Client: The target is a DUF503 domain-containing protein from Mesotoga, possibly just one domain of it: MHVGYVTYLLRLYGISSLKEKRSIIRPILSDLRRNFNASVVETGKHDSKLEAEITVSMVACKRSELDSLFQSVWQRMIWNGVEVYGEEGEIW

The starting design is a 79-residue minibinder: QNSLAALKAIYKSFLSYIKKIEKKVKDNDKLLQFVDDARREFFQIIKEAIKNGKIDADKYRKAKDQKLRDLIEAIKANQ

Predicted starting complex, target first:
Amino acid sequence: MHVGYVTYLLRLYGISSLKEKRSIIRPILSDLRRNFNASVVETGKHDSKLEAEITVSMVACKRSELDSLFQSVWQRMIWNGVEVYGEEGEIW
Amino acid sequence: QNSLAALKAIYKSFLSYIKKIEKKVKDNDKLLQFVDDARREFFQIIKEAIKNGKIDADKYRKAKDQKLRDLIEAIKANQ
């Protein structure tokens, strides 16, 4: 059994207000919650119009399965149209 | 599986080079705009690869190299 988290560091473009940022981030959070058995939270850069941080935590029986799930989350971020300029996290 | 992992590695490699270039030009707004344009353009290439589902890693590795080469040439031409 393995558990981990990844904080995805996101870059946003064309955001003129924090209200507009929420209209982009909120659907992404919902999409991840629907498609992964995961805890999903916006964890940083709340006052930035240019960046966001979303942290995802998951558990799996095998390390390779967990690695694949976090790769799928990355793919889903790109699919949703946000740049992922970095990732921070741990799997144990 | 392997194609997606390769695509992610290519994107991470691109971002690593972009970060180095960005540090070198950090006080020049015009050059920073070239870096930003290259970053956004390559992101669109990666997004299209994911949405189309046809991932030929060699194609995107070549695209990475070309985008970085074009950026470096644009920076040199404007220093």
């Amino acid at each position: 059994m393995h558990v981990g988290y990844v904080t995805y560091l996101l870059r946003l473009y064309g955001i003129s207000s924090l209200k507009e940022k929420r209209s982009i981030i909120r659907p992404i959070l919902s999409d991840l919650r629907r498609n992964f058995n995961a805890s999903v939270v916006e964890t940083g850069k709340h006052d930035s119009k240019l960046e966001a941080e979303i942290t995802v935590s998951m558990v799996a029986c095998k390390r390779s399965e967990l690695d694949s799930l976090f790769q799928s989350v990355w793919q889903r971020m790109i699919w949703n149209g946000v740049e992922v300029y970095g990732e921070e996290g741990e799997i144990w | 599986q392997n194609s997606l992992a390769a695509l992610k590695a290519i994107y991470k490699s691109f971002l690593s080079y972009i970060k180095k270039i960005e540090k070198k030009v950090k006080d020049n707004d015009k050059l920073l705009q070239f870096v930003d344009d290259a970053r956004r353009e390559f992101f669109q290439i990666i997004k299209e690869a994911i949405k189309n589902g046809k991932i030929d890693a060699d194609k995107y590795r070549k695209a990475k190299d070309q985008k970085l080469r074009d950026l470096i040439e644009a920076i040199k031409a404007n220093q």

Where does it sit?

Consultant: Its first two helices cover a largely hydrophobic patch around the target's helical W74, I78 and W79, and reach nearby loops and strands bearing R11, Y13, E83 and E87. All structures and binding effects discussed here are predictions, not measurements.

Client: What does R39K do, in the binder's second helix?

Consultant: Predicted binding is much weaker than for the starting design. Binder R39 rests against target E83, despite lying near the positive target R11. Lysine keeps that like-charge pairing and gives up the E83 contact, which may explain the loss.

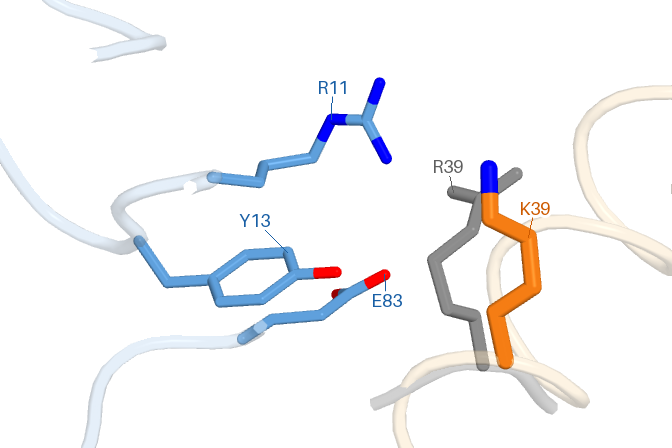
R39K is shown with target R11, Y13 and E83, with the old side chain gray, the new one orange and target residues blue. Dashes in these pictures mark polar contacts in a single prediction; some don't hold up in repeat predictions, and the text doesn't count them.

Client: And R40M, next door?

Consultant: This variant is inferior by the score. Methionine lies against target Y13 as arginine does, and binder R39 even gains a salt bridge to target E83, so the contacts do not explain the decline.

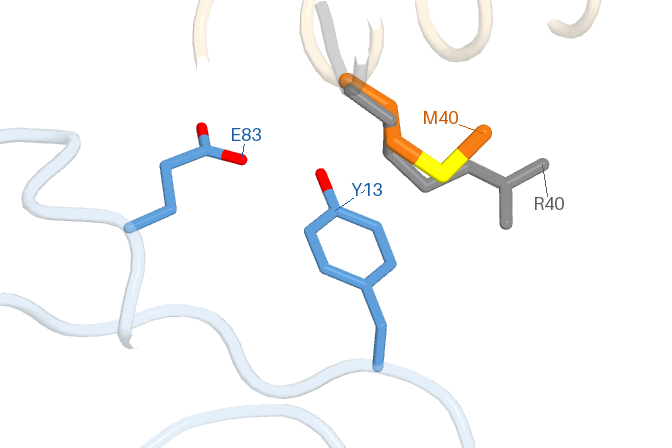
R40M is shown with target Y13 and E83.

Client: What about a small side chain, with R39S?

Consultant: Predicted affinity falls sharply. Serine removes the positive charge near target R11 but hardly reaches target E83. Arginine's reach seems to be worth more than any relief from repulsion.

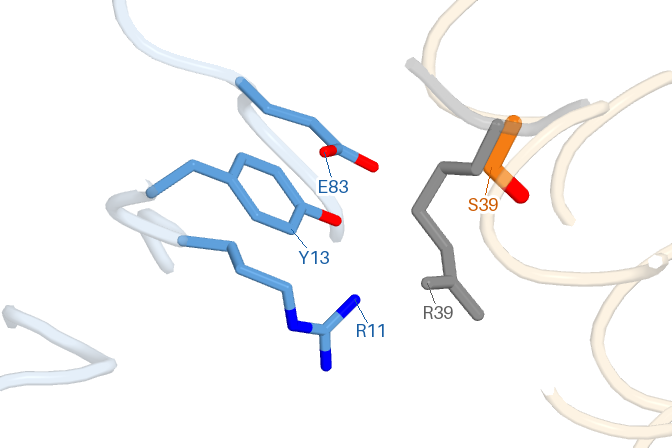
R39S appears beside target R11, Y13 and E83.

Client: How does L4M fare, in the first helix?

Consultant: It is predicted to be harmful. Binder L4 nestles against target Q71 and Q75. Methionine still touches Q75 but trades the Q71 packing for a hydrogen bond involving the backbone. Branched leucine may simply fit better.

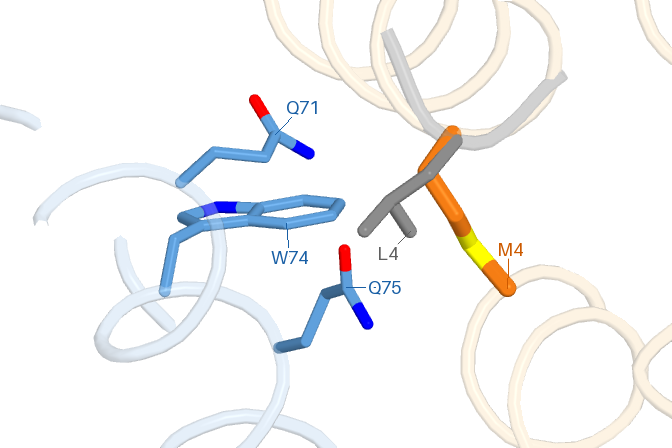
L4M is drawn with target Q71, W74 and Q75.

Client: And L4D?

Consultant: That change is predicted to be strongly deleterious. Aspartate hydrogen-bonds with both target glutamines instead of packing against them. Binder K8 picks up target Q71, while binder K47 loses target I78. Polar bonds apparently cannot replace leucine's nonpolar fit, and partly burying a charge may add a cost.

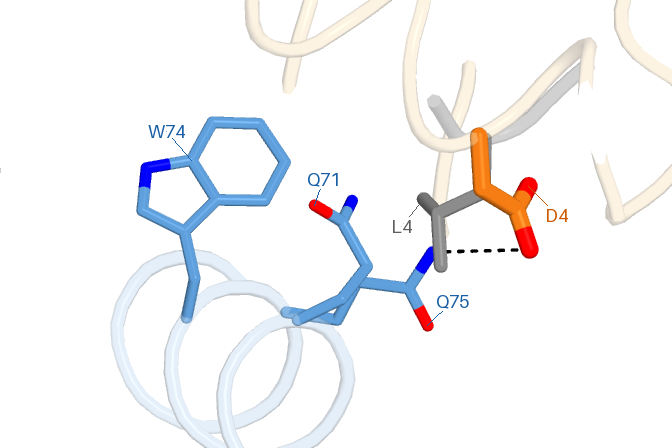
L4D is drawn with target Q71, W74 and Q75.

Client: What happens with R39Q?

Consultant: The variant is far inferior by the score. Glutamine keeps the contact with target E83, adds a hydrogen bond to it and removes the like charge near target R11. That all looks favorable, so the contacts leave this result unexplained.

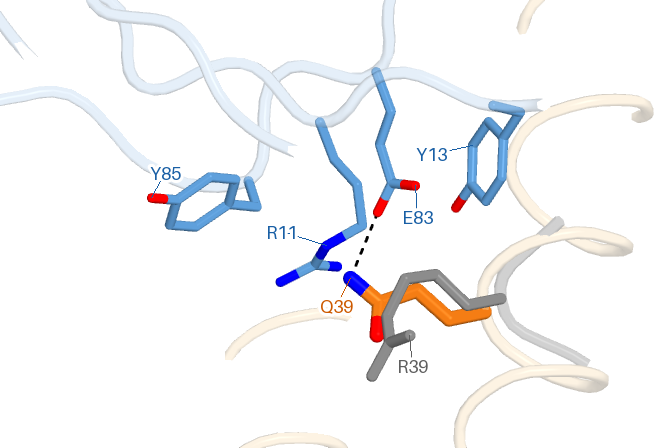
R39Q appears among target R11, Y13, E83 and Y85.

Client: What about K51Y, farther along the second helix?

Consultant: It is predicted to be neutral, so the starting design remains the running best. Both lysine and tyrosine lean on target W79, suggesting that a long aliphatic stem and a ring serve about equally.

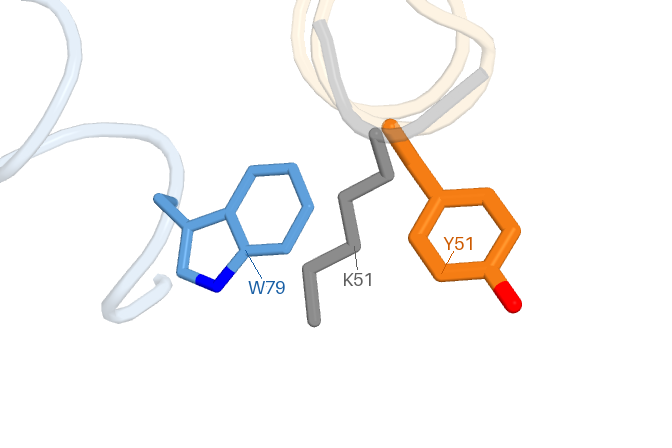
K51Y is shown beside target W79.

Client: And K47R?

Consultant: Predicted affinity rises, and this variant becomes the running best. Lysine touches only target I78. Arginine keeps that contact, adds target G81 and hydrogen-bonds to the backbone of target I78 and W79. Its guanidinium group offers several donors, which plausibly suit exposed carbonyls near the end of the target helix.

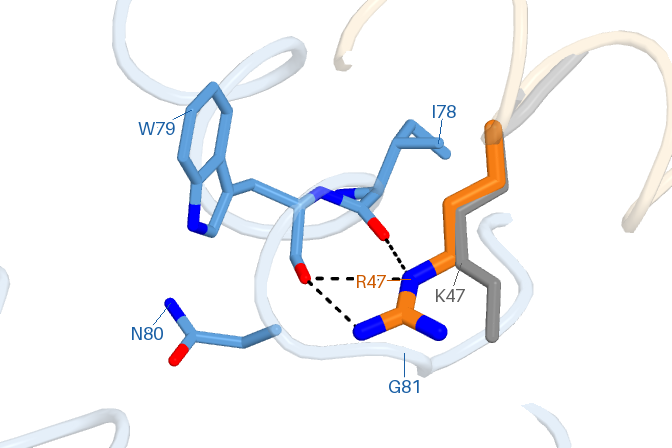
K47R is shown with target I78, W79, N80 and G81.

Client: With K47R carried forward, what does Y11L do in the first helix?

Consultant: Predicted binding is much weaker than for the running best. Leucine still meets target W74, as binder Y11 does. The broader aromatic ring may cover tryptophan better, though the contacts alone do not settle this.

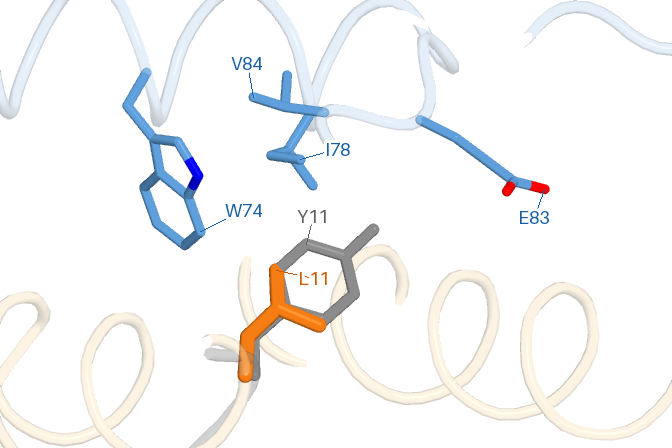
Y11L appears with target W74, I78, E83 and V84.

Client: And Y11K?

Consultant: It is predicted to be very harmful. The variant has no reliably modelled binding arrangement, so its contacts cannot be described. A flexible, charged chain is presumably a poor substitute for the ring against target W74.

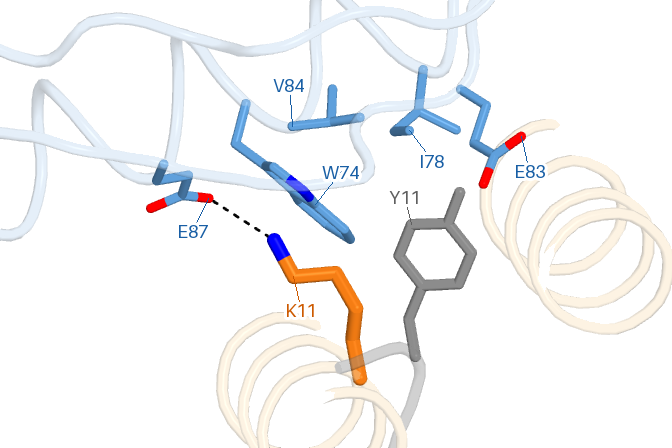
Y11K appears with target W74, I78, E83, V84 and E87.

Client: How about K8V, a helical turn away?

Consultant: Predicted affinity falls steeply. Binder K8 does two jobs, lying along target W74 and forming a salt bridge with target E87. Valine manages only the first. Binder K12 takes up a bridge to E87, but that apparently does not compensate.

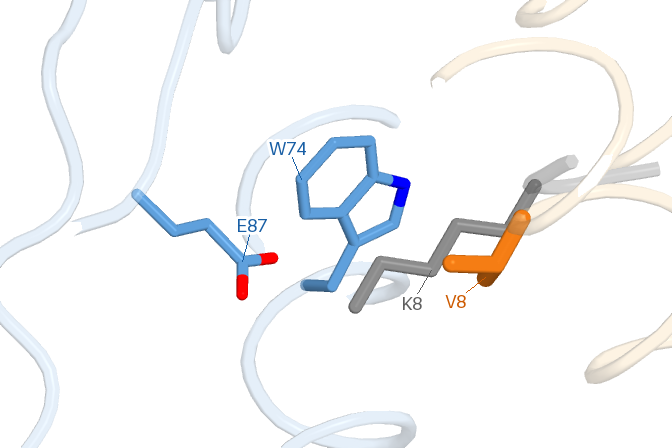
K8V is drawn with target W74 and E87.

Client: What does a larger residue do in the second helix, with I46Y?

Consultant: This change is predicted to be highly deleterious. Isoleucine only grazes target W74 and I78, whereas tyrosine settles against W74. However, binder Y11 leaves W74 for target E83, and binder R39 loses E83. The new ring may crowd out a more useful contact, outweighing a new salt bridge from binder D36 to target R11.

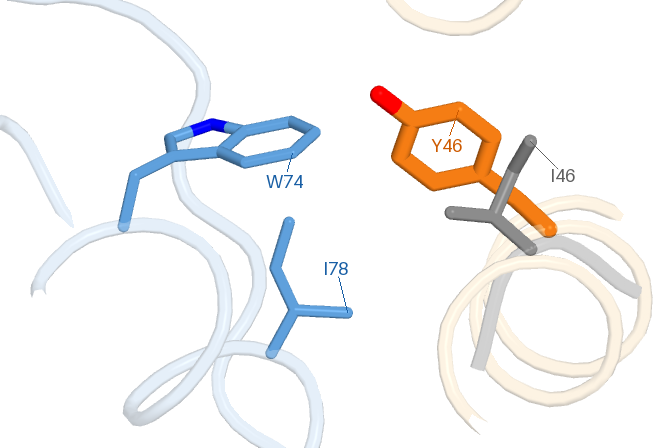
I46Y is shown beside target W74 and I78.

Client: What about F43I?

Consultant: Predicted binding is weaker. Binder F43, in the second helix, spans target I78, G81, V82 and E83, while isoleucine retains only E83. Binder Y11 gains contacts with target I78 and V84, but binder L15 shifts from target Y85 to E83, binder R39 loses E83, and binder R47 loses its hydrogen bond to I78. The flat ring probably covers this loop better.

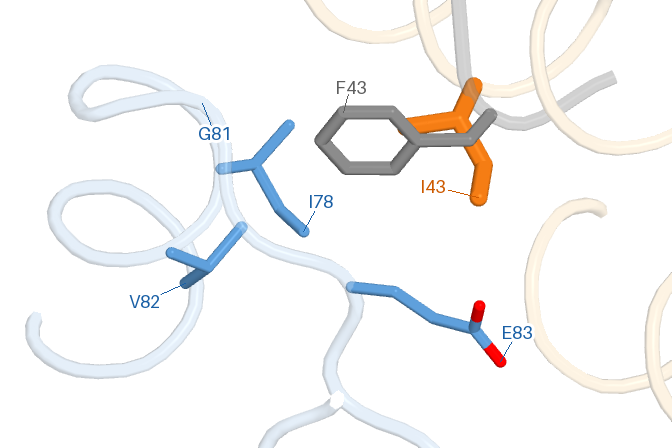
F43I is drawn with target I78, G81, V82 and E83.

Client: And a different ring, with F43H?

Consultant: By the score, it is far inferior to the running best. Histidine holds on to only target I78 and V82. Binder Y11 makes the same gains as before, but binder R40 loses target Y13, and binder R47 again loses its bond to I78. A smaller, more polar ring seems poorly suited here.

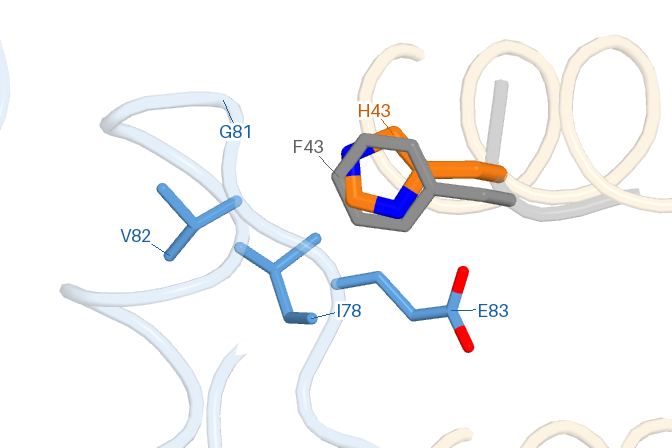
F43H appears with target I78, G81, V82 and E83.

Client: What does F43Y do?

Consultant: Predicted affinity falls a long way. Tyrosine preserves phenylalanine's contacts and adds hydrogen bonds to the backbone of target I78, G81 and V82, so the contacts offer no clear cause. Fitting the hydroxyl in and stripping away its water may cost more than those bonds return.

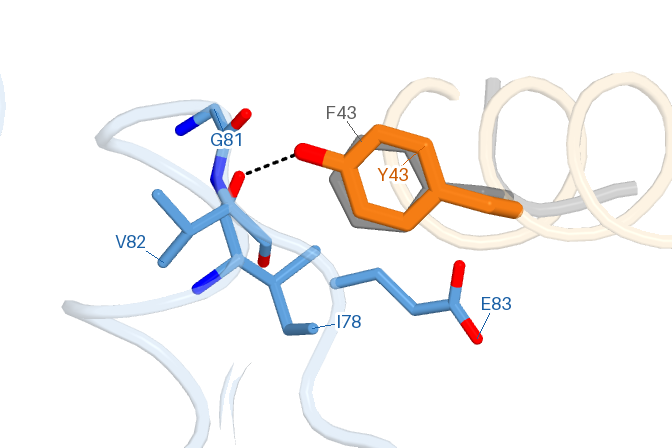
F43Y is shown with target I78, G81, V82 and E83.

Client: And R40H?

Consultant: It is predicted to be beneficial, and it joins K47R in the running best. Histidine stays against target Y13 and adds a hydrogen bond to target E83, which binder R39 no longer touches. Elsewhere, binder Y11 bonds to the backbone of target V84, binder D36 forms a salt bridge with target R11, and binder I46 meets target W74. The compact polar ring may let the whole interface seat more closely.

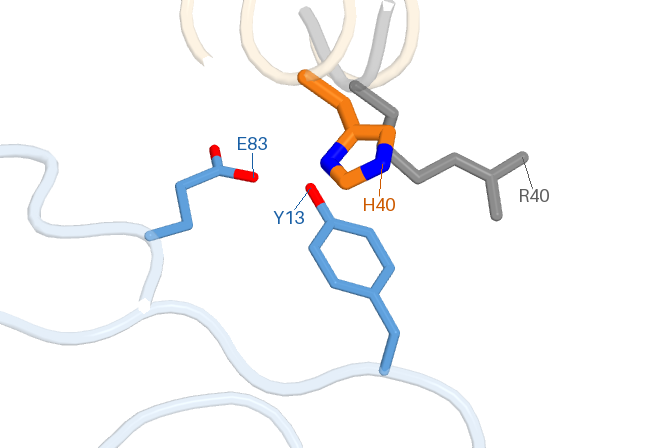
R40H is drawn with target Y13 and E83.

Client: Which design is best overall?

Consultant: K47R+R40H is far superior to the starting design by the score, and its interface is predicted with confidence. Its sequence is: QNSLAALKAIYKSFLSYIKKIEKKVKDNDKLLQFVDDARHEFFQIIREAIKNGKIDADKYRKAKDQKLRDLIEAIKANQ

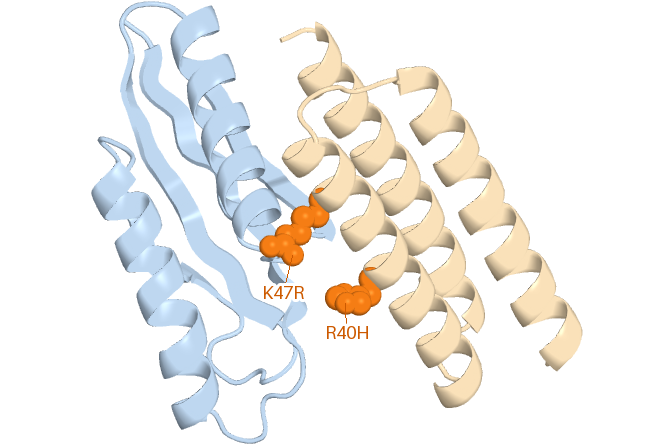
The final complex is shown with the target pale blue, the binder pale orange and the K47R+R40H side chains as orange spheres.

Client: So what does this target want from a binder?

Consultant: The predictions favor a nonpolar center bordered by well-placed polar groups. On the binder's first helix, that means L4 against target Q71 and Q75, a long, positive K8 reaching target W74 and E87, and an aromatic Y11 on W74. On the second, they favor F43 across target I78 and the adjoining loop, R47 donating hydrogen bonds to the target's backbone, and H40 linking target Y13 and E83.

Binder position 51 accepts lysine or tyrosine. Binder L15, D36 and I50 also make contacts, but no variant tests them. Arginine is preferred at binder position 39, although the reason is unclear and those comparisons all precede R40H.

The predictions argue against aspartate at binder position 4, valine at 8, leucine or lysine at 11, a polar ring or isoleucine at 43, and bulky tyrosine at 46. Extra hydrogen bonds alone are a poor guide: L4D, R39Q and F43Y all add them, yet predicted binding is much weaker for each.